Biochemist: How does a binder cover exposed aromatic and aliphatic side chains while accommodating the acidic groups among them? That is the problem at this site on a Streptomyces DUF6197 family protein.

The target sequence is: MAPDEVLRKAATIIDRDGHNKYGSFAWPPPGDPNADSARIQPVEEAGRSAPVSATGAIERAAWGTVMEFALSTPNFDAQYAQCLQAQNYFLRWVRRNCAIWDVSSWNDDRDTTAEDVARALRQAARDWPAWSAAARA

Our starting minibinder, the first template, is: MSLPEVFVMRAKEMVARPVGVGGMSLENKRRLAEAIEAFERGEIDEPELIAIVKAVRLSYKRDLERQYEELQRRRR

Predicted starting complex, target first:
Amino acid sequence: MAPDEVLRKAATIIDRDGHNKYGSFAWPPPGDPNADSARIQPVEEAGRSAPVSATGAIERAAWGTVMEFALSTPNFDAQYAQCLQAQNYFLRWVRRNCAIWDVSSWNDDRDTTAEDVARALRQAARDWPAWSAAARA
Amino acid sequence: MSLPEVFVMRAKEMVARPVGVGGMSLENKRRLAEAIEAFERGEIDEPELIAIVKAVRLSYKRDLERQYEELQRRRR
């Protein structure tokens, strides 16, 4: 997958699974983790389906889960370069278009909404052909 | 553009997570912080930094699995 395809898929993942701040994926679920609950979501399930940060969404788009759980799977190395290429491109895009040095700071910014993240991922995907062409020129 | 920049960004993000449920152990935070500093001083190279970051992320996965099991046990 080229960076634009990965980033479009990541945007769809944000829309589908929700957005998370202060971590690549939401775990434990919101609320008091010590509450007398019948069950807490298993953490590996959260990696696959819980709300994600922008970075978590890119990882889920590439590996089906976040890096922490992808590291022990046989397809980690197969999608590794594609995931990192997309992450690196999106880092450059955020620096240029959002004037924030890193993706996690932008993702966690109080004013950055789930809609902003999905829109940015799609805008970065739309900009990829021009970016790629300019790099070759 | 360098591959380590993505890994350093992700490592710093993990160090910044709060201690507690869903968080990283103090030992793993120290391992990441030491690796980042060593890389920035030129004491370790890019492959060494990547290997350390991968090892700490696996350890963090195991930490989360232990936290999950503890939460399930305390429910009883």

Structural biologist: All structures and outcomes here are computed, with no experimental confirmation. Replacements are always in the binder, and each trial is compared with the template, the best design so far.

Biochemist: How would Leu3→Asp change engagement with the target?

Structural biologist: It strengthens predicted engagement and becomes the template. In helix 1, aspartate keeps leucine's contact with target Leu84, while binder Tyr68 gains target Val43. A negative charge may suit the helix's amino end.

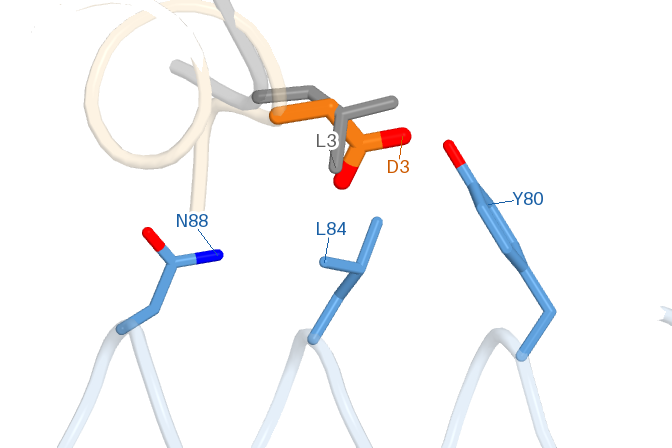
Leu3→Asp near target Tyr80, Leu84 and Asn88, with old side chains gray, new ones orange and target residues blue. The close-ups each come from a single predicted structure, whose polar contacts are dashed; a bond that most other predictions lack is treated as absent in the text.

Biochemist: Is Glu5→Lys/Glu13→Leu favourable?

Structural biologist: No, it is predicted to be very unfavourable. Glu5 pairs with target Arg95 and Glu13 touches target Ser104. Charge reversal could spoil that pairing, but the variant cannot be placed reliably.

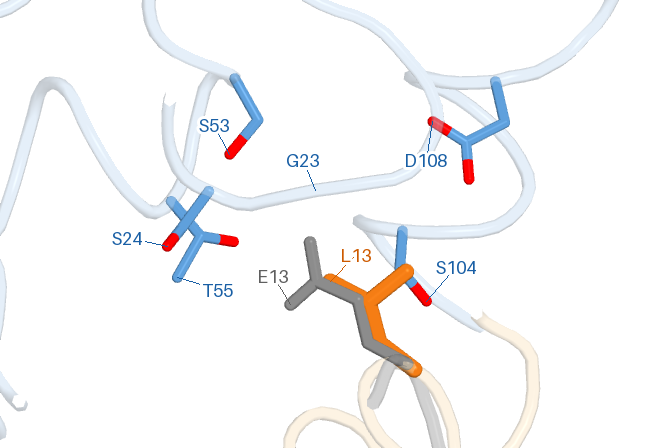
Glu13→Leu overlaid on the earlier pose, near target Ser53 and Ser104.

Biochemist: Is binding enhanced by Glu13→Leu alone?

Structural biologist: No, predicted binding is diminished, though less severely. The pose is again uncertain, but leucine may suit the polar surroundings of target Ser104 poorly.

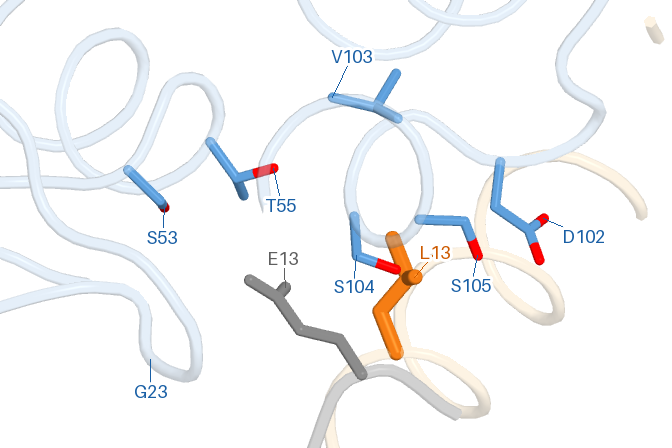
Glu13→Leu overlaid on the earlier pose, near target Asp102 and Ser104.

Biochemist: Should I expect Arg57→Lys to change binding?

Structural biologist: Yes, for the better in the model, so it is kept. This helix 3 residue retains target Met67 and its salt bridge to target Glu68, but loses the one to Glu59. Binder Arg10 trades target Thr55 for Met67, so the benefit may be indirect.

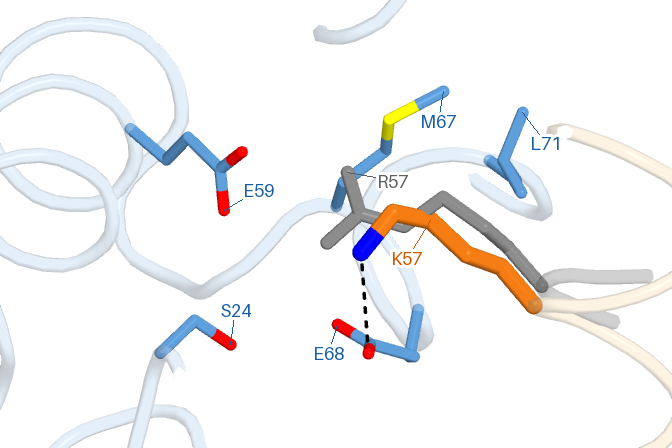
Arg57→Lys beside target Glu59, Met67 and Glu68.

Biochemist: What does Met9→Ala/Lys12→Arg do to engagement?

Structural biologist: It weakens predicted engagement. Methionine rests on target Val103, whereas alanine only grazes Asp102. Position 12 makes no lasting contact either way, so lost packing is the likelier cause.

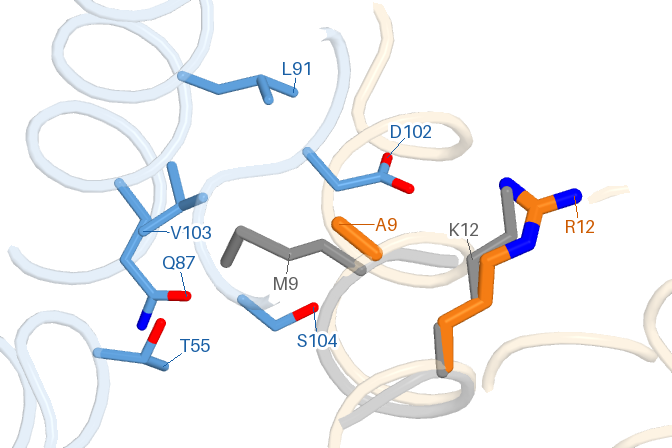
Met9→Ala/Lys12→Arg near target Asp102 and Val103.

Biochemist: Does Glu13→Arg/Tyr68→Glu count as favourable?

Structural biologist: No, the prediction is strongly unfavourable. Position 13 exchanges a hydrogen bond to target Ser53 for a salt bridge to Asp108. In helix 3, Glu68 hydrogen-bonds to the backbone of target Val43 but loses tyrosine's contacts with Ile40 and Gln41. Either replacement could be responsible.

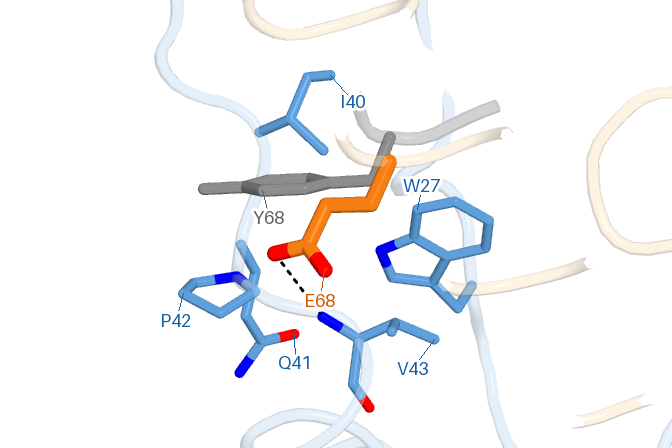
Tyr68→Glu among target Trp27, Ile40, Pro42 and Val43.

Biochemist: Does Lys12→Leu/Lys57→Glu enhance binding?

Structural biologist: No, modelled binding is greatly diminished. Position 12 still has no steady partner. Glu57 touches target Met67 and Leu71 but loses the bridge to Glu68, probably bringing an unwelcome charge to an acidic patch.

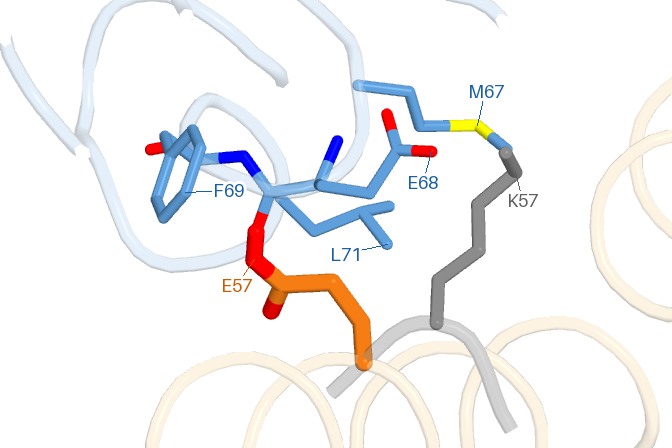
Lys57→Glu beside target Met67, Glu68 and Leu71.

Biochemist: Would Met9→His/Arg75→Ile leave binding intact?

Structural biologist: It changes predicted binding for the worse. His9 leaves target Val103 for Leu91 and Asp102, and hydrogen-bonds to Arg95. Near the binder's end, Ile75 keeps target Ile40 but cannot make arginine's hydrogen bonds to the backbone of Pro33 and Asp36. Either loss may matter.

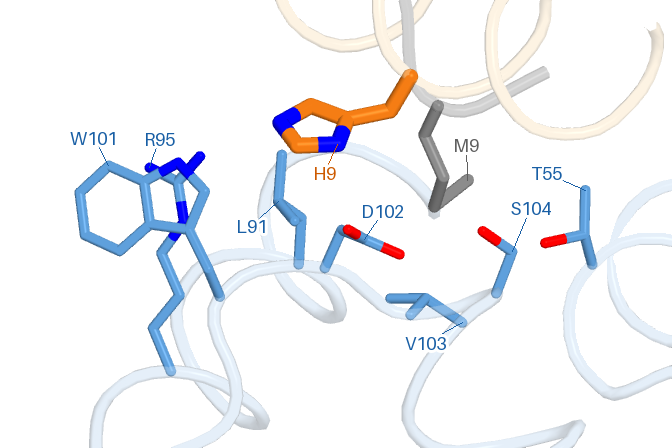
Met9→His near target Leu91, Arg95, Asp102 and Val103.

Biochemist: How would Glu13→Arg alone affect engagement?

Structural biologist: It greatly weakens predicted engagement. Glutamate contacts target Ser53 and Ser104, while the arginine variant has no trustworthy pose to interpret. On this template, the replacement does harm without any change at Tyr68.

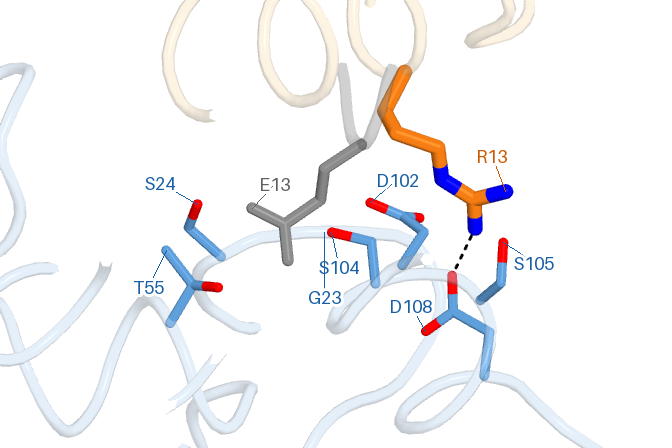
Glu13→Arg near target Asp102, Ser104 and Asp108.

Biochemist: Is Glu13→Ile/Leu71→Met a favourable change?

Structural biologist: No, it is computed to be very unfavourable. Ile13 keeps target Ser104 but cannot hydrogen-bond to Ser53. In helix 3, Met71 retains target Trp27 and Ile40 and adds Pro28. The other trials at position 13 make isoleucine the likelier culprit.

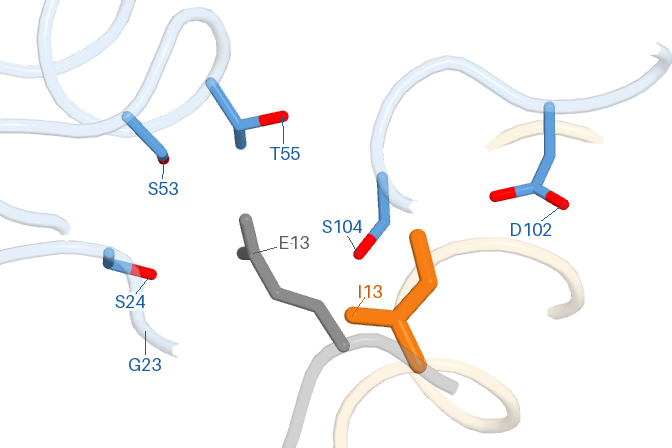
Glu13→Ile near target Ser53 and Ser104.

Biochemist: Is binding enhanced by Val19→Pro/Lys57→Phe?

Structural biologist: Yes, predicted binding is enhanced, and both replacements enter the template. Loop position 19 has no lasting target contact before or after. Phe57 gives up lysine's salt bridge but covers target Met67, Glu68 and Leu71, while binder Arg10 now pairs with Glu68. That division of packing and charge may help, as might a stiffer loop.

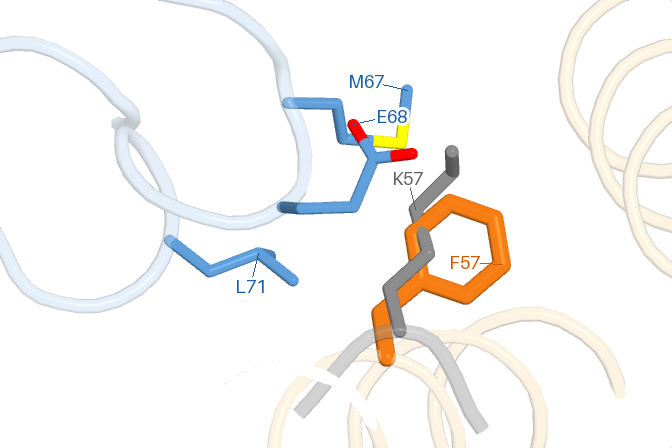
Lys57→Phe against target Met67, Glu68 and Leu71.

Biochemist: Should I expect Pro4→Ala/Glu13→Arg to alter binding?

Structural biologist: Yes, for the better in the prediction, and both are carried forward. Position 4 stays clear of the target. Arg13 keeps target Ser104 and adds a bridge to Asp108, while binder Asp3 gains a hydrogen bond to target Tyr80. The same bridge appears in an earlier, much poorer variant, so arginine's value seems to depend on Ala4 or the altered template.

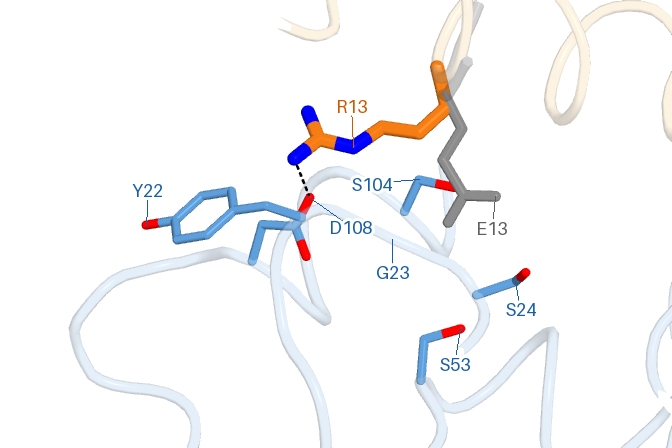
Glu13→Arg near target Ser104 and Asp108.

Biochemist: How would Val21→Tyr change engagement?

Structural biologist: Predicted engagement is essentially unchanged, so valine stays. In the binder's loop, valine touches target Trp27 and Pro28, and the larger tyrosine only Pro28.

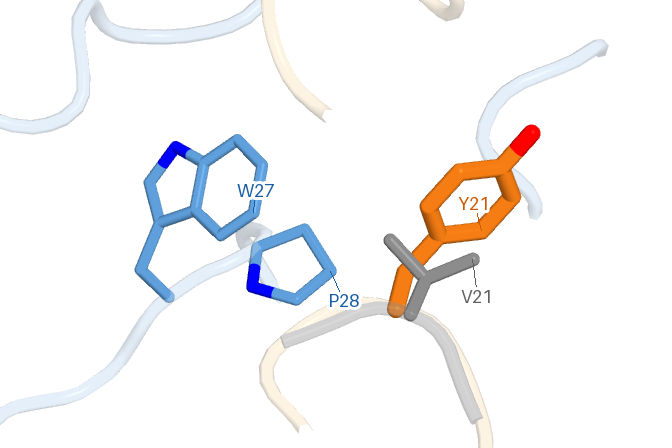
Val21→Tyr beside target Trp27 and Pro28.

Biochemist: Would Tyr60→Glu/Leu71→Val be favourable?

Structural biologist: No, it is unfavourable in the model. In helix 3, Glu60 loses tyrosine's contact with target Glu68, whose charge may repel it. The shorter Val71 keeps target Ile40 but no longer reaches Trp27.

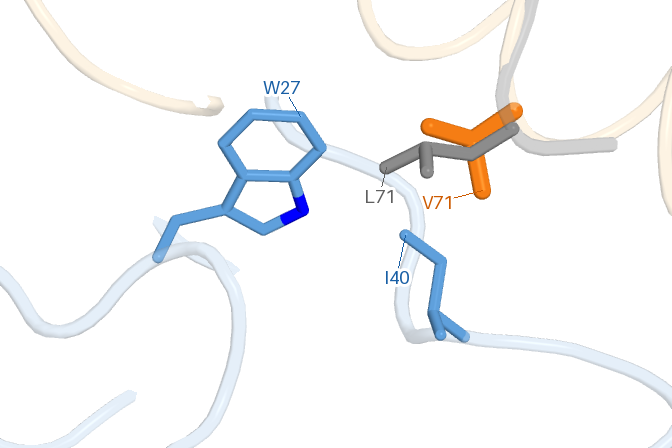
Leu71→Val near target Trp27 and Ile40.

Biochemist: Does Val6→Pro/Leu58→Tyr enhance binding?

Structural biologist: No, predicted binding drops sharply. Pro6 keeps target Gln87 and Asn88 but loses Leu84, and may distort helix 1, where Asp3 also loses contacts. In helix 3, Tyr58 gives up leucine's hold on target Leu71.

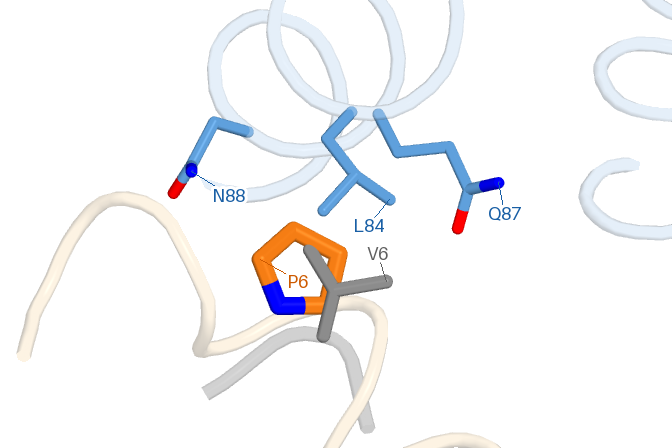
Val6→Pro beside target Leu84, Gln87 and Asn88.

Biochemist: Would Leu64→His/Tyr68→Trp leave binding intact?

Structural biologist: It changes predicted binding much for the worse, and the pose shifts. Both original residues lie against target Trp27, and both replacements leave it: His64 touches target Ile40, and Trp68 touches Ala38 and Arg39. Added polarity or bulk may prevent helix 3 from seating as before.

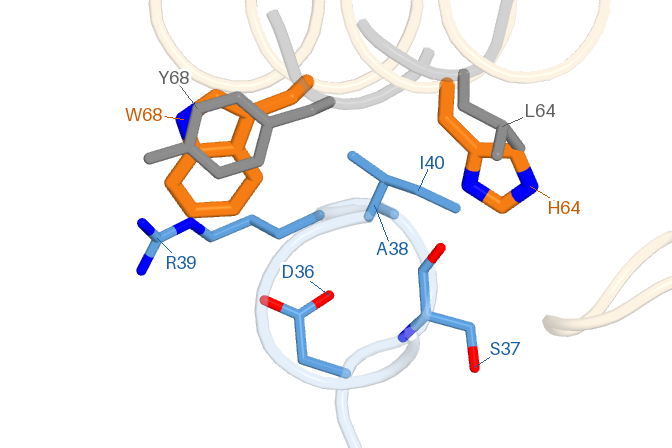
Leu64→His/Tyr68→Trp near target Ala38, Arg39 and Ile40, with the old binder overlaid on the new pose.

Biochemist: What does Ala11→Leu/Lys54→Asn do to engagement?

Structural biologist: It strengthens predicted engagement, and both are kept. In helix 1, Leu11 brushes target Met67, where alanine has no steady contact. In helix 3, Asn54 keeps target Leu71 but releases Phe76. The pose shifts, bringing binder Phe7 onto target Phe76 and Met14 onto target Glu68, so repacking may explain the gain.

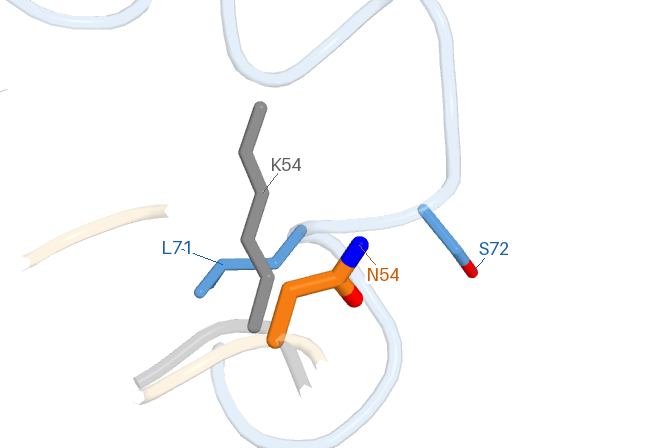
Lys54→Asn near target Leu71 and Ser72, with the old binder overlaid on the new pose.

Biochemist: Which design is best overall?

Structural biologist: That last one, predicted to be far better than the start, with a confidently modelled interface. It carries Leu3→Asp/Pro4→Ala/Ala11→Leu/Glu13→Arg/Val19→Pro/Lys54→Asn/Lys57→Phe, the lysine itself having replaced Arg57.

Its sequence is: MSDAEVFVMRLKRMVARPPGVGGMSLENKRRLAEAIEAFERGEIDEPELIAIVNAVFLSYKRDLERQYEELQRRRR

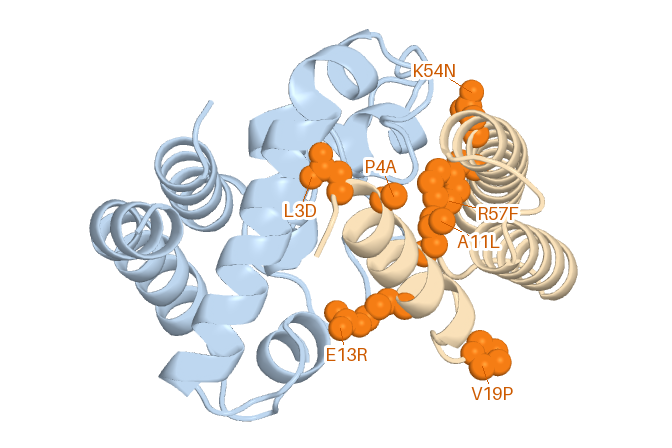
The final complex, with the target pale blue, the binder pale orange and side chains differing from the start as orange spheres.

Biochemist: What does this target want from a binder?

Structural biologist: The predictions favour nonpolar packing along two helices. In helix 1, Val6, Phe7 and Met9 cover target Leu84, Phe76 and Leu91 respectively. In helix 3, Phe57 lies across target Met67 and Leu71, Tyr60 meets target Glu68 and Phe69, and Leu64 and Tyr68 sit on target Trp27.

They also favour well-placed charges: aspartate at binder position 3, and Arg10 pairing with target Glu59 and Glu68. Arg13 finally pairs with target Asp102, but is accepted only alongside other replacements.

Variants with acids at 57, 60 or 68, aliphatic residues at 13, proline at 6, smaller side chains at 9 or 71, or histidine at 64 with tryptophan at 68 all fare worse in the predictions. Most of those replacements come in pairs, so their individual blame remains uncertain.